Designing a minibinder against FlaF

Target, the flagellar biosynthesis regulator FlaF: MSEALLSAQASTPVQPGASAPRPAGVNAYARRRSAKQQEAEVFARATRSLREAMGTDPAPMAVARAVADNRRLWDAVNIAVMDPTNQLPRELRAQIASIARAVLRECGEEKPDLSFIADMNEQVAGGLWS

Starting binder: MKKSKEERRKERKREVMREMLEFFEYALKWIKSELEELRKERRENGEEGDEEEEENLAAAYDWFKDAYKKAVKKYFQ

All structures and changes in binding described here are computed predictions, not laboratory measurements.

1. Lys13His/Glu19Met/Tyr26Phe/Ala60Ser in the binder: keep or toss? Prediction: keep; binding improves. On the first helix, His13 trades lysine's salt bridges with FlaF's Glu106 and Asp113 for a hydrogen bond to Glu106. Met19 rests against the target's Ser98 instead of hydrogen bonding to it, and Phe26 stays beside its Glu91 and Leu92. Ser60, on the binder's second helix, has no stable partner. No single swap can take the credit, and all four enter the parent sequence, the best design so far, on which new variants are built and judged.

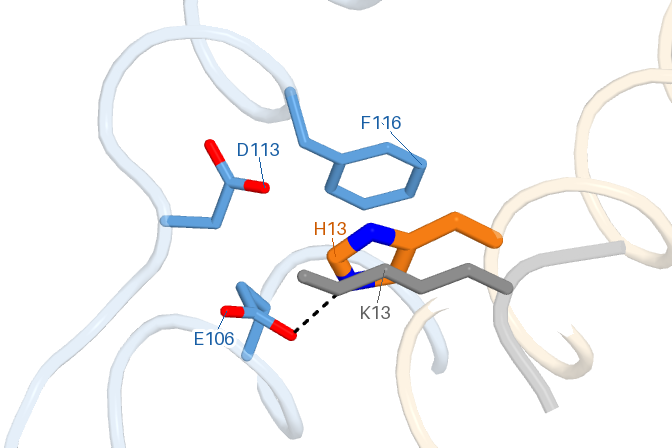
Lys13His beside FlaF's Glu106, Asp113 and Phe116, with the old side chain gray, the new one orange and target residues blue. Dashes in these pictures mark polar contacts in a single prediction; some don't hold up in repeat predictions, and the text doesn't count them.

2. Does Arg12Ile/Ala59Lys help or hurt binding? Prediction: it hurts. In the parent sequence, Arg12 forms a salt bridge with FlaF's Glu109, despite lying near its like-charged Arg105, while Ala59 only grazes the target. Isoleucine cannot make that bridge, which may matter, but the variant has no reliable bound structure to check.

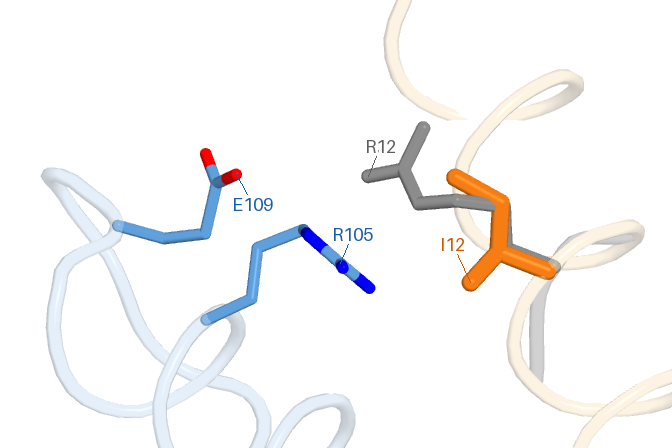
Arg12Ile with the target's Arg105 and Glu109.

3. How does Phe26Tyr/Trp30Thr affect the bound state? Prediction: its stability is about the same. Both first-helix positions lose their hold on the patch around FlaF's Pro89 and Leu92. The binder shifts, however, bringing its Met17, Met19 and Ile31 against the target's Asp119, Ile99 and Ser130, respectively, which may compensate. The parent sequence stays.

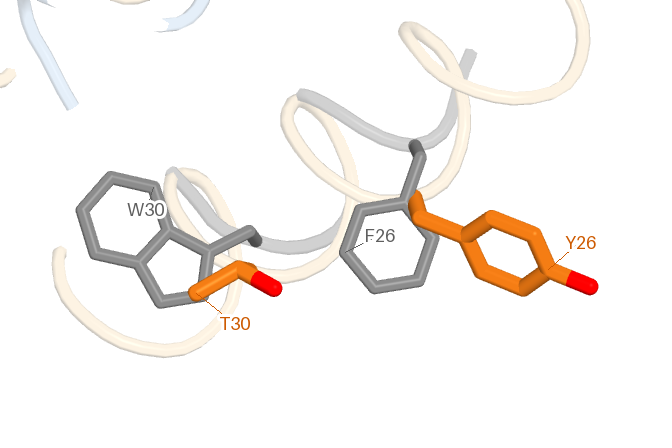
Phe26Tyr/Trp30Thr, with the old binder laid onto the new pose.

4. Does His13Lys/Ala59Thr weaken the interaction? Prediction: no, it is essentially unaffected. Lys13 restores the salt bridges to FlaF's Glu106 and Asp113, and Thr59, like alanine, hardly reaches the target. This suggests that lysine and histidine serve about equally at position 13. Neither swap is carried forward.

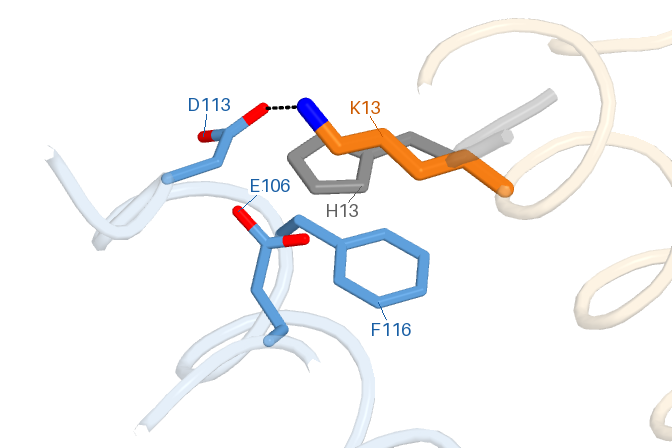
His13Lys with the target's Glu106, Asp113 and Phe116.

5. With Met20Ala/Trp63Asn/Asp66Ala/Phe76Leu, does the binder hold on more firmly? Prediction: no, far less firmly. In the parent sequence, Met20 lies against FlaF's Ile99, Met120 and Gln123, and Trp63 covers its Gln123, Gly126, Gly127 and Ser130. The other two positions make no lasting contact. Glycines leave room for a broad ring to lie close to the backbone, so losing tryptophan is a plausible cause, but four swaps and no dependable pose leave the matter open.

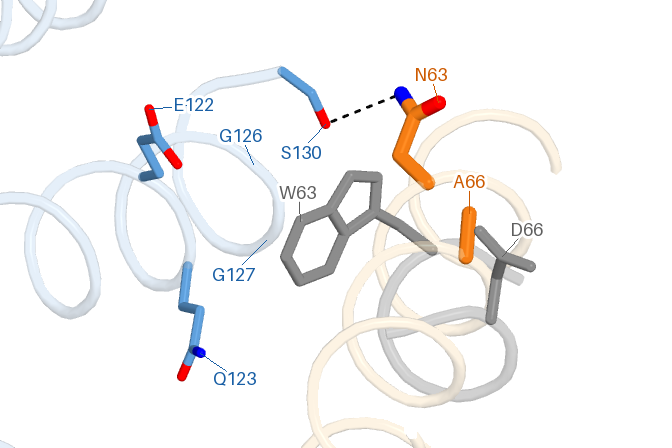
Trp63Asn/Asp66Ala with the target's Glu122, Gln123, Gly126, Gly127 and Ser130.

6. Phe23Glu/Phe64Tyr: keep or toss? Prediction: toss; binding worsens greatly. The binder's Phe23 normally nestles among FlaF's Leu92, Gln95, Ile96 and Ile99, while its Phe64 meets the target's Gly127. Burying a charge in the largely hydrophobic pocket is probably costly, although the variant cannot be placed with confidence and the tyrosine may contribute too.

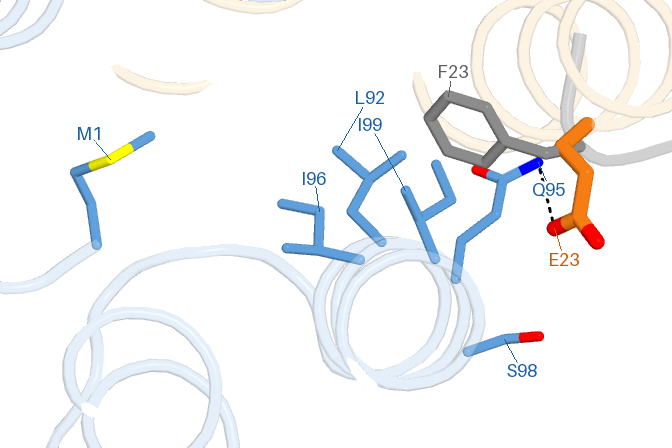
Phe23Glu with target residues including Leu92, Gln95, Ile96 and Ile99.

7. Does Arg9Gln hurt or help binding? Prediction: it helps greatly. Early in the first helix, Arg9 forms a salt bridge with FlaF's Glu106, touches its Glu109 and hydrogen bonds to its Lys111 backbone. The shorter, neutral glutamine simply hydrogen bonds to Glu106. A salt bridge appears between binder Glu52 and target Arg33, but it also appears in variant 4 without benefit, so the contacts do not explain so large a gain. Gln9 joins the parent sequence.

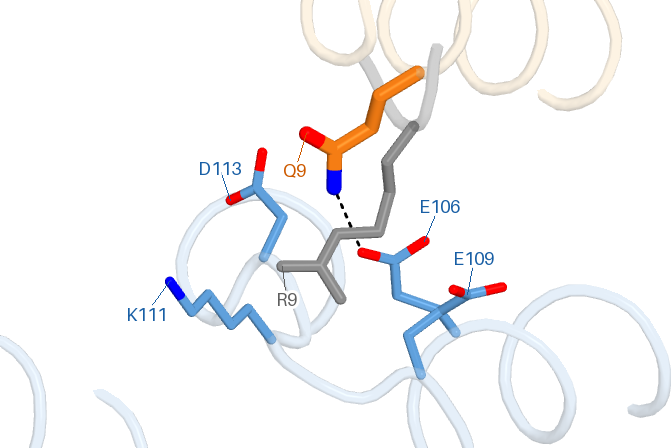
Arg9Gln with the target's Glu106, Glu109, Lys111 and Asp113.

8. What does Phe26Ala/Lys70Val do to the bound state? Prediction: it stabilises it. Ala26 only brushes FlaF's Leu92, where the ring used to rest, and second-helix position 70 has no regular partner before or after. The binder's Glu52 also loses its links to the target's Tyr29 and Arg33. These contacts offer no clear reason for the improvement, but both swaps are carried forward.

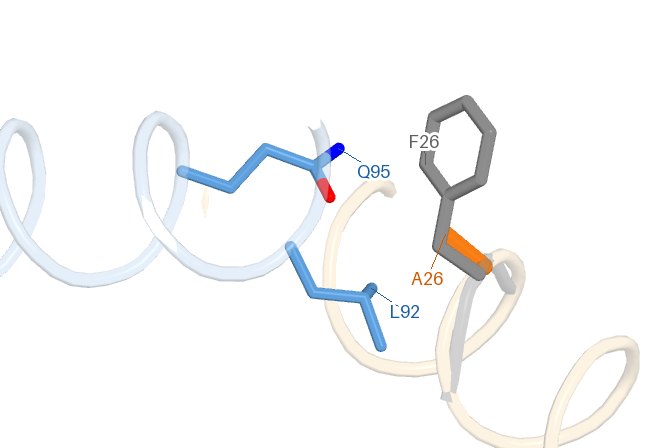
Phe26Ala with the target's Leu92 and Gln95.

9. Does Ala27Phe/Lys74Ala weaken the interaction? Prediction: no, it stays much the same. Phe27 reaches from the first helix to FlaF's Leu88, Leu92 and Leu128, and the pose shifts. Meanwhile, the target's Asp119 loses both its salt bridge with binder Lys74 and its hydrogen bond with binder Tyr75. New hydrophobic contact may offset the polar losses. The parent sequence is unchanged.

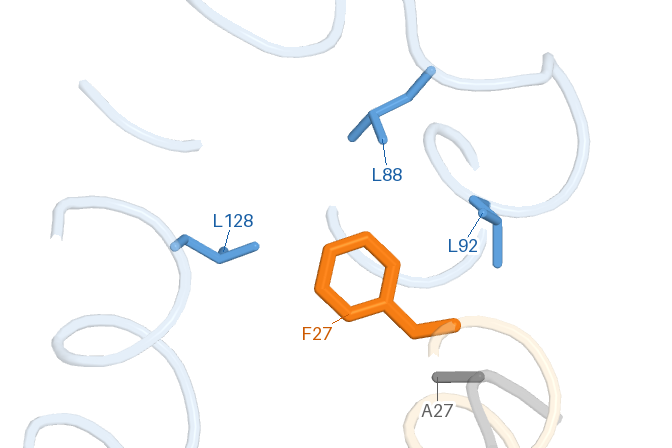
Ala27Phe with the target's Leu88, Leu92 and Leu128.

10. Given Met17Ser/Glu52Ser/Ser60His/Phe64Tyr, does the binder grip more firmly? Prediction: no, less firmly. Ser17 gives up contact with FlaF's Phe116, and Ser52 loses a salt bridge to its Arg32. His60 hydrogen bonds to the target's Lys36 instead of its Gly127 backbone, which now bonds to binder Tyr64. The link from binder Tyr75 to target Asp119 also goes. The new bonds apparently fail to cover the losses, though no one swap can be blamed.

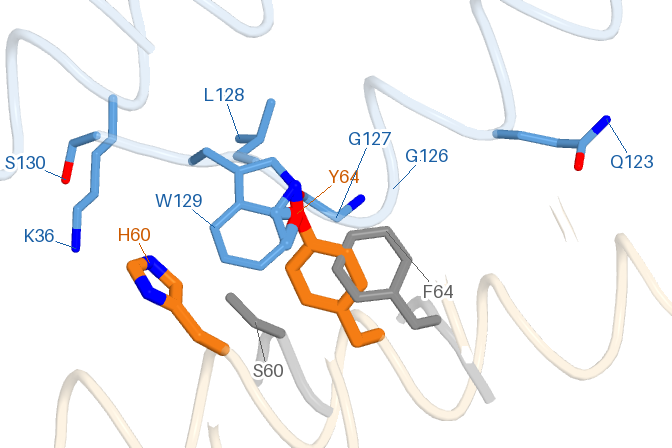
Ser60His/Phe64Tyr with target residues including Lys36, Gly127 and Trp129.

11. Phe23Ser: keep or toss? Prediction: toss; binding is far worse. Serine retains contact with FlaF's Gln95 but leaves its Leu92, Ile96 and Ile99 behind. This swap stands alone and agrees with variant 6, so the pocket appears to need a large hydrophobic side chain, which neither serine nor glutamate supplies.

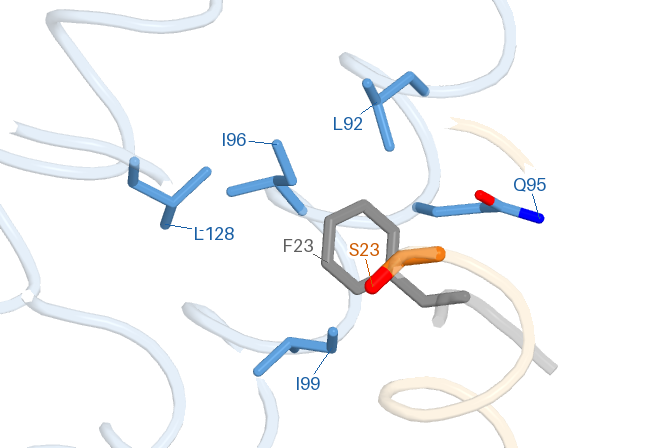
Phe23Ser with the target's Leu92, Gln95, Ile96, Ile99 and Leu128.

12. Is Tyr75Phe a help or a hindrance to binding? Prediction: a hindrance. At the end of the second helix, Tyr75 leans on FlaF's Phe116 and hydrogen bonds to its Asp119. Phenylalanine lacks the hydroxyl and settles against the target's Gln123 instead. The hydroxyl probably helps hold the ring in place by donating a bond to the carboxylate.

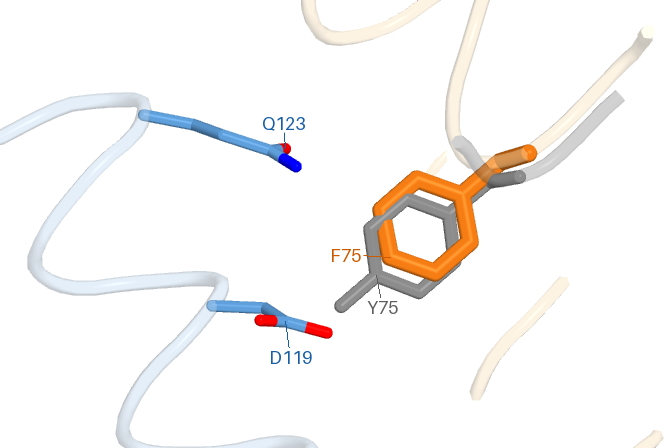
Tyr75Phe with the target's Asp119 and Gln123, the old binder laid onto the new pose.

13. How does the bound state respond to Phe64Leu? Prediction: it is destabilised. Phe64 lies against FlaF's Gly127, whereas leucine finds no consistent contact. Hydrophobicity alone seems insufficient here, perhaps because a flat ring reaches the backbone at a glycine better than a shorter, branched side chain does.

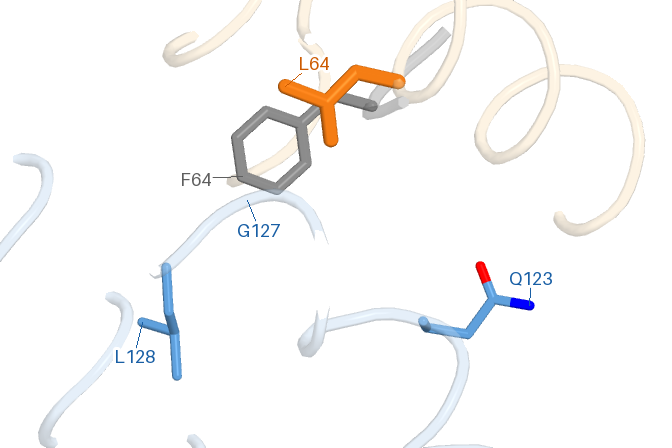
Phe64Leu with the target's Gln123, Gly127 and Leu128.

14. Does Gln9His/Asn56Leu loosen the interaction? Prediction: no, it is essentially unchanged. His9 preserves the hydrogen bond to FlaF's Glu106, suggesting that either polar side chain can do this job. On the second helix, Leu56 loses asparagine's contact with the target's Ser130 and only skims its Lys36. Neither swap is retained.

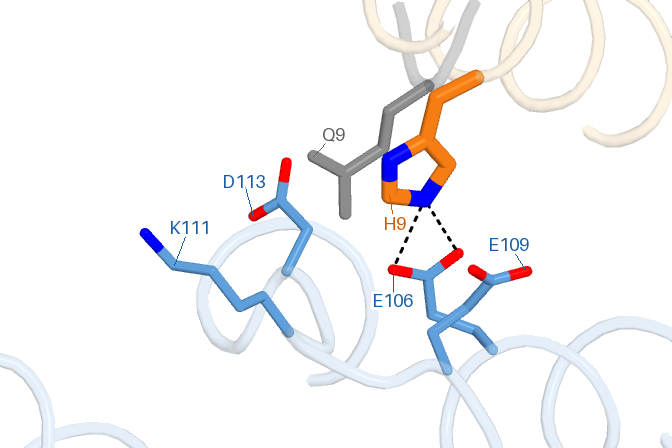
Gln9His with the target's Glu106, Glu109, Lys111 and Asp113.

15. If the binder carries His13Arg/Ser60Ala, does it hold FlaF more firmly? Prediction: no, less firmly. Arg13 makes salt bridges with the target's Glu106 and Asp113, but binder Gln9 loses its bond to Glu106. Ala60 also cannot make the hydrogen bond that Ser60 now forms with FlaF's Gly127 backbone. Either loss could be responsible, and as in variant 4, added salt bridges bring no net predicted gain.

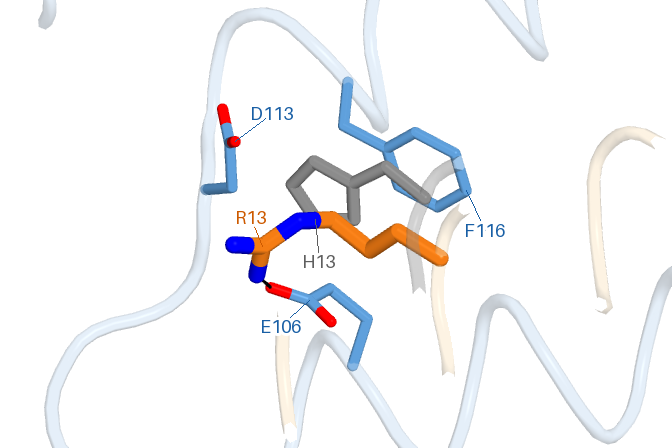
His13Arg with the target's Glu106, Asp113 and Phe116.

16. Met20Ala/Asp50Leu: keep or toss? Prediction: keep; binding improves. Ala20 surrenders most of methionine's contact, and position 50 has no steady partner either way. Nearby, however, the binder's Met17, Met19 and Phe24 gain contacts with FlaF's Met120, Ile99 and Val124, respectively. A smaller residue may let its neighbours settle closer, though its effect is not isolated. The result also suggests that Met20Ala alone does not account for variant 5. Both swaps enter the parent sequence.

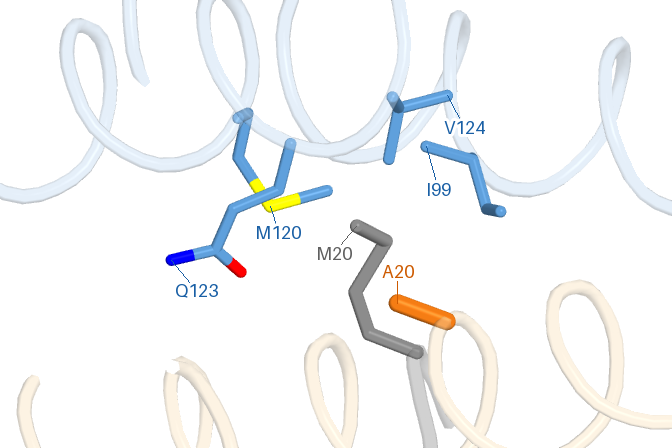
Met20Ala with the target's Ile99, Met120, Gln123 and Val124.

17. Does Phe24Met/Ile31Lys help or hurt binding? Prediction: it hurts. Met24 keeps contact with FlaF's Gln123 but loses its Val124. Lys31, unlike isoleucine, reaches the target, hydrogen bonding to its backbone at Gly126 and Gly127. The pose shifts, and the binder's Val16 and Met17 come away from the target's Met120. The disturbed hydrophobic fit may outweigh the new bonds.

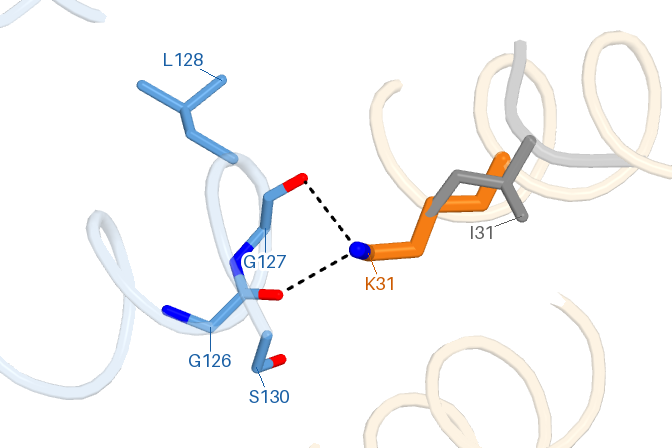
Ile31Lys with the target's Gly126, Gly127, Leu128 and Ser130, the old binder laid onto the new pose.

18. What is the impact of Ala67Gly on the bound state? Prediction: it is about as stable as before. Removing the methyl group from this second-helix position nearly ends its contact with FlaF's Gln123. The binder's Val70 touches that residue instead, one of several new contacts that may compensate. The parent sequence stays.

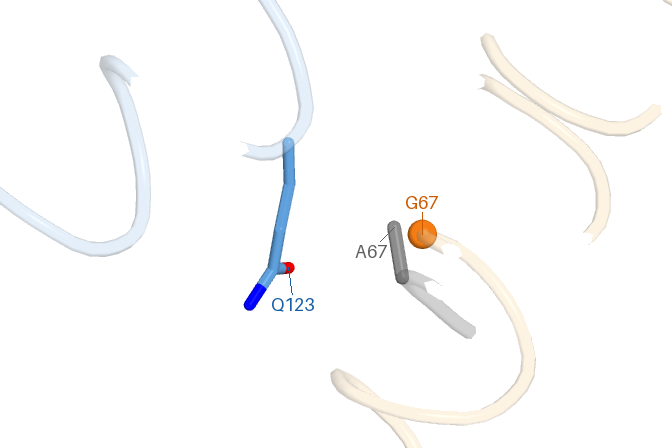
Ala67Gly with the target's Gln123.

The best design overall is variant 16, which differs from the start by Arg9Gln/Lys13His/Glu19Met/Met20Ala/Tyr26Ala/Asp50Leu/Ala60Ser/Lys70Val. It is predicted to bind far better than the starting binder, with a confidently modelled interface.

Final binder: MKKSKEERQKERHREVMRMALEFFEAALKWIKSELEELRKERRENGEEGLEEEEENLAASYDWFKDAYKVAVKKYFQ

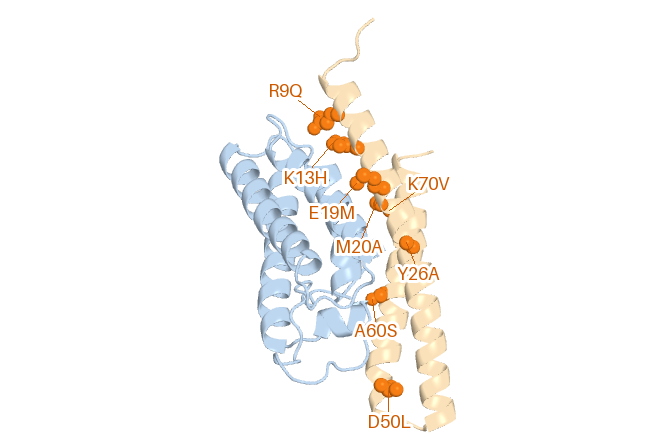
The final complex, with FlaF pale blue, the binder pale orange and side chains that differ from the start as orange spheres.

Against FlaF, the predictions favor a hydrophobic face on the first helix, anchored by Phe23 in the pocket lined by the target's Leu92, Ile96 and Ile99. The binder's Val16, Met17, Met19 and Phe24 extend that face, while alanine suffices at positions 20 and 26. Opposite FlaF's Glu106, they favor hydrogen-bonding side chains: glutamine, or perhaps histidine, over arginine at binder position 9, with histidine serving well at 13. The binder's Arg12 supplies salt bridges to the same acidic patch.

On the second helix, the predictions favor Phe64, and less certainly Trp63, over the target's Gly126 and Gly127 region, with the binder's Tyr75 hydroxyl and nearby Lys74 facing FlaF's Asp119. They argue most clearly against a small polar or acidic residue at binder position 23, leucine at 64 and loss of the hydroxyl at 75. They also give little support to adding salt bridges or hydrogen bonds at the expense of existing contacts.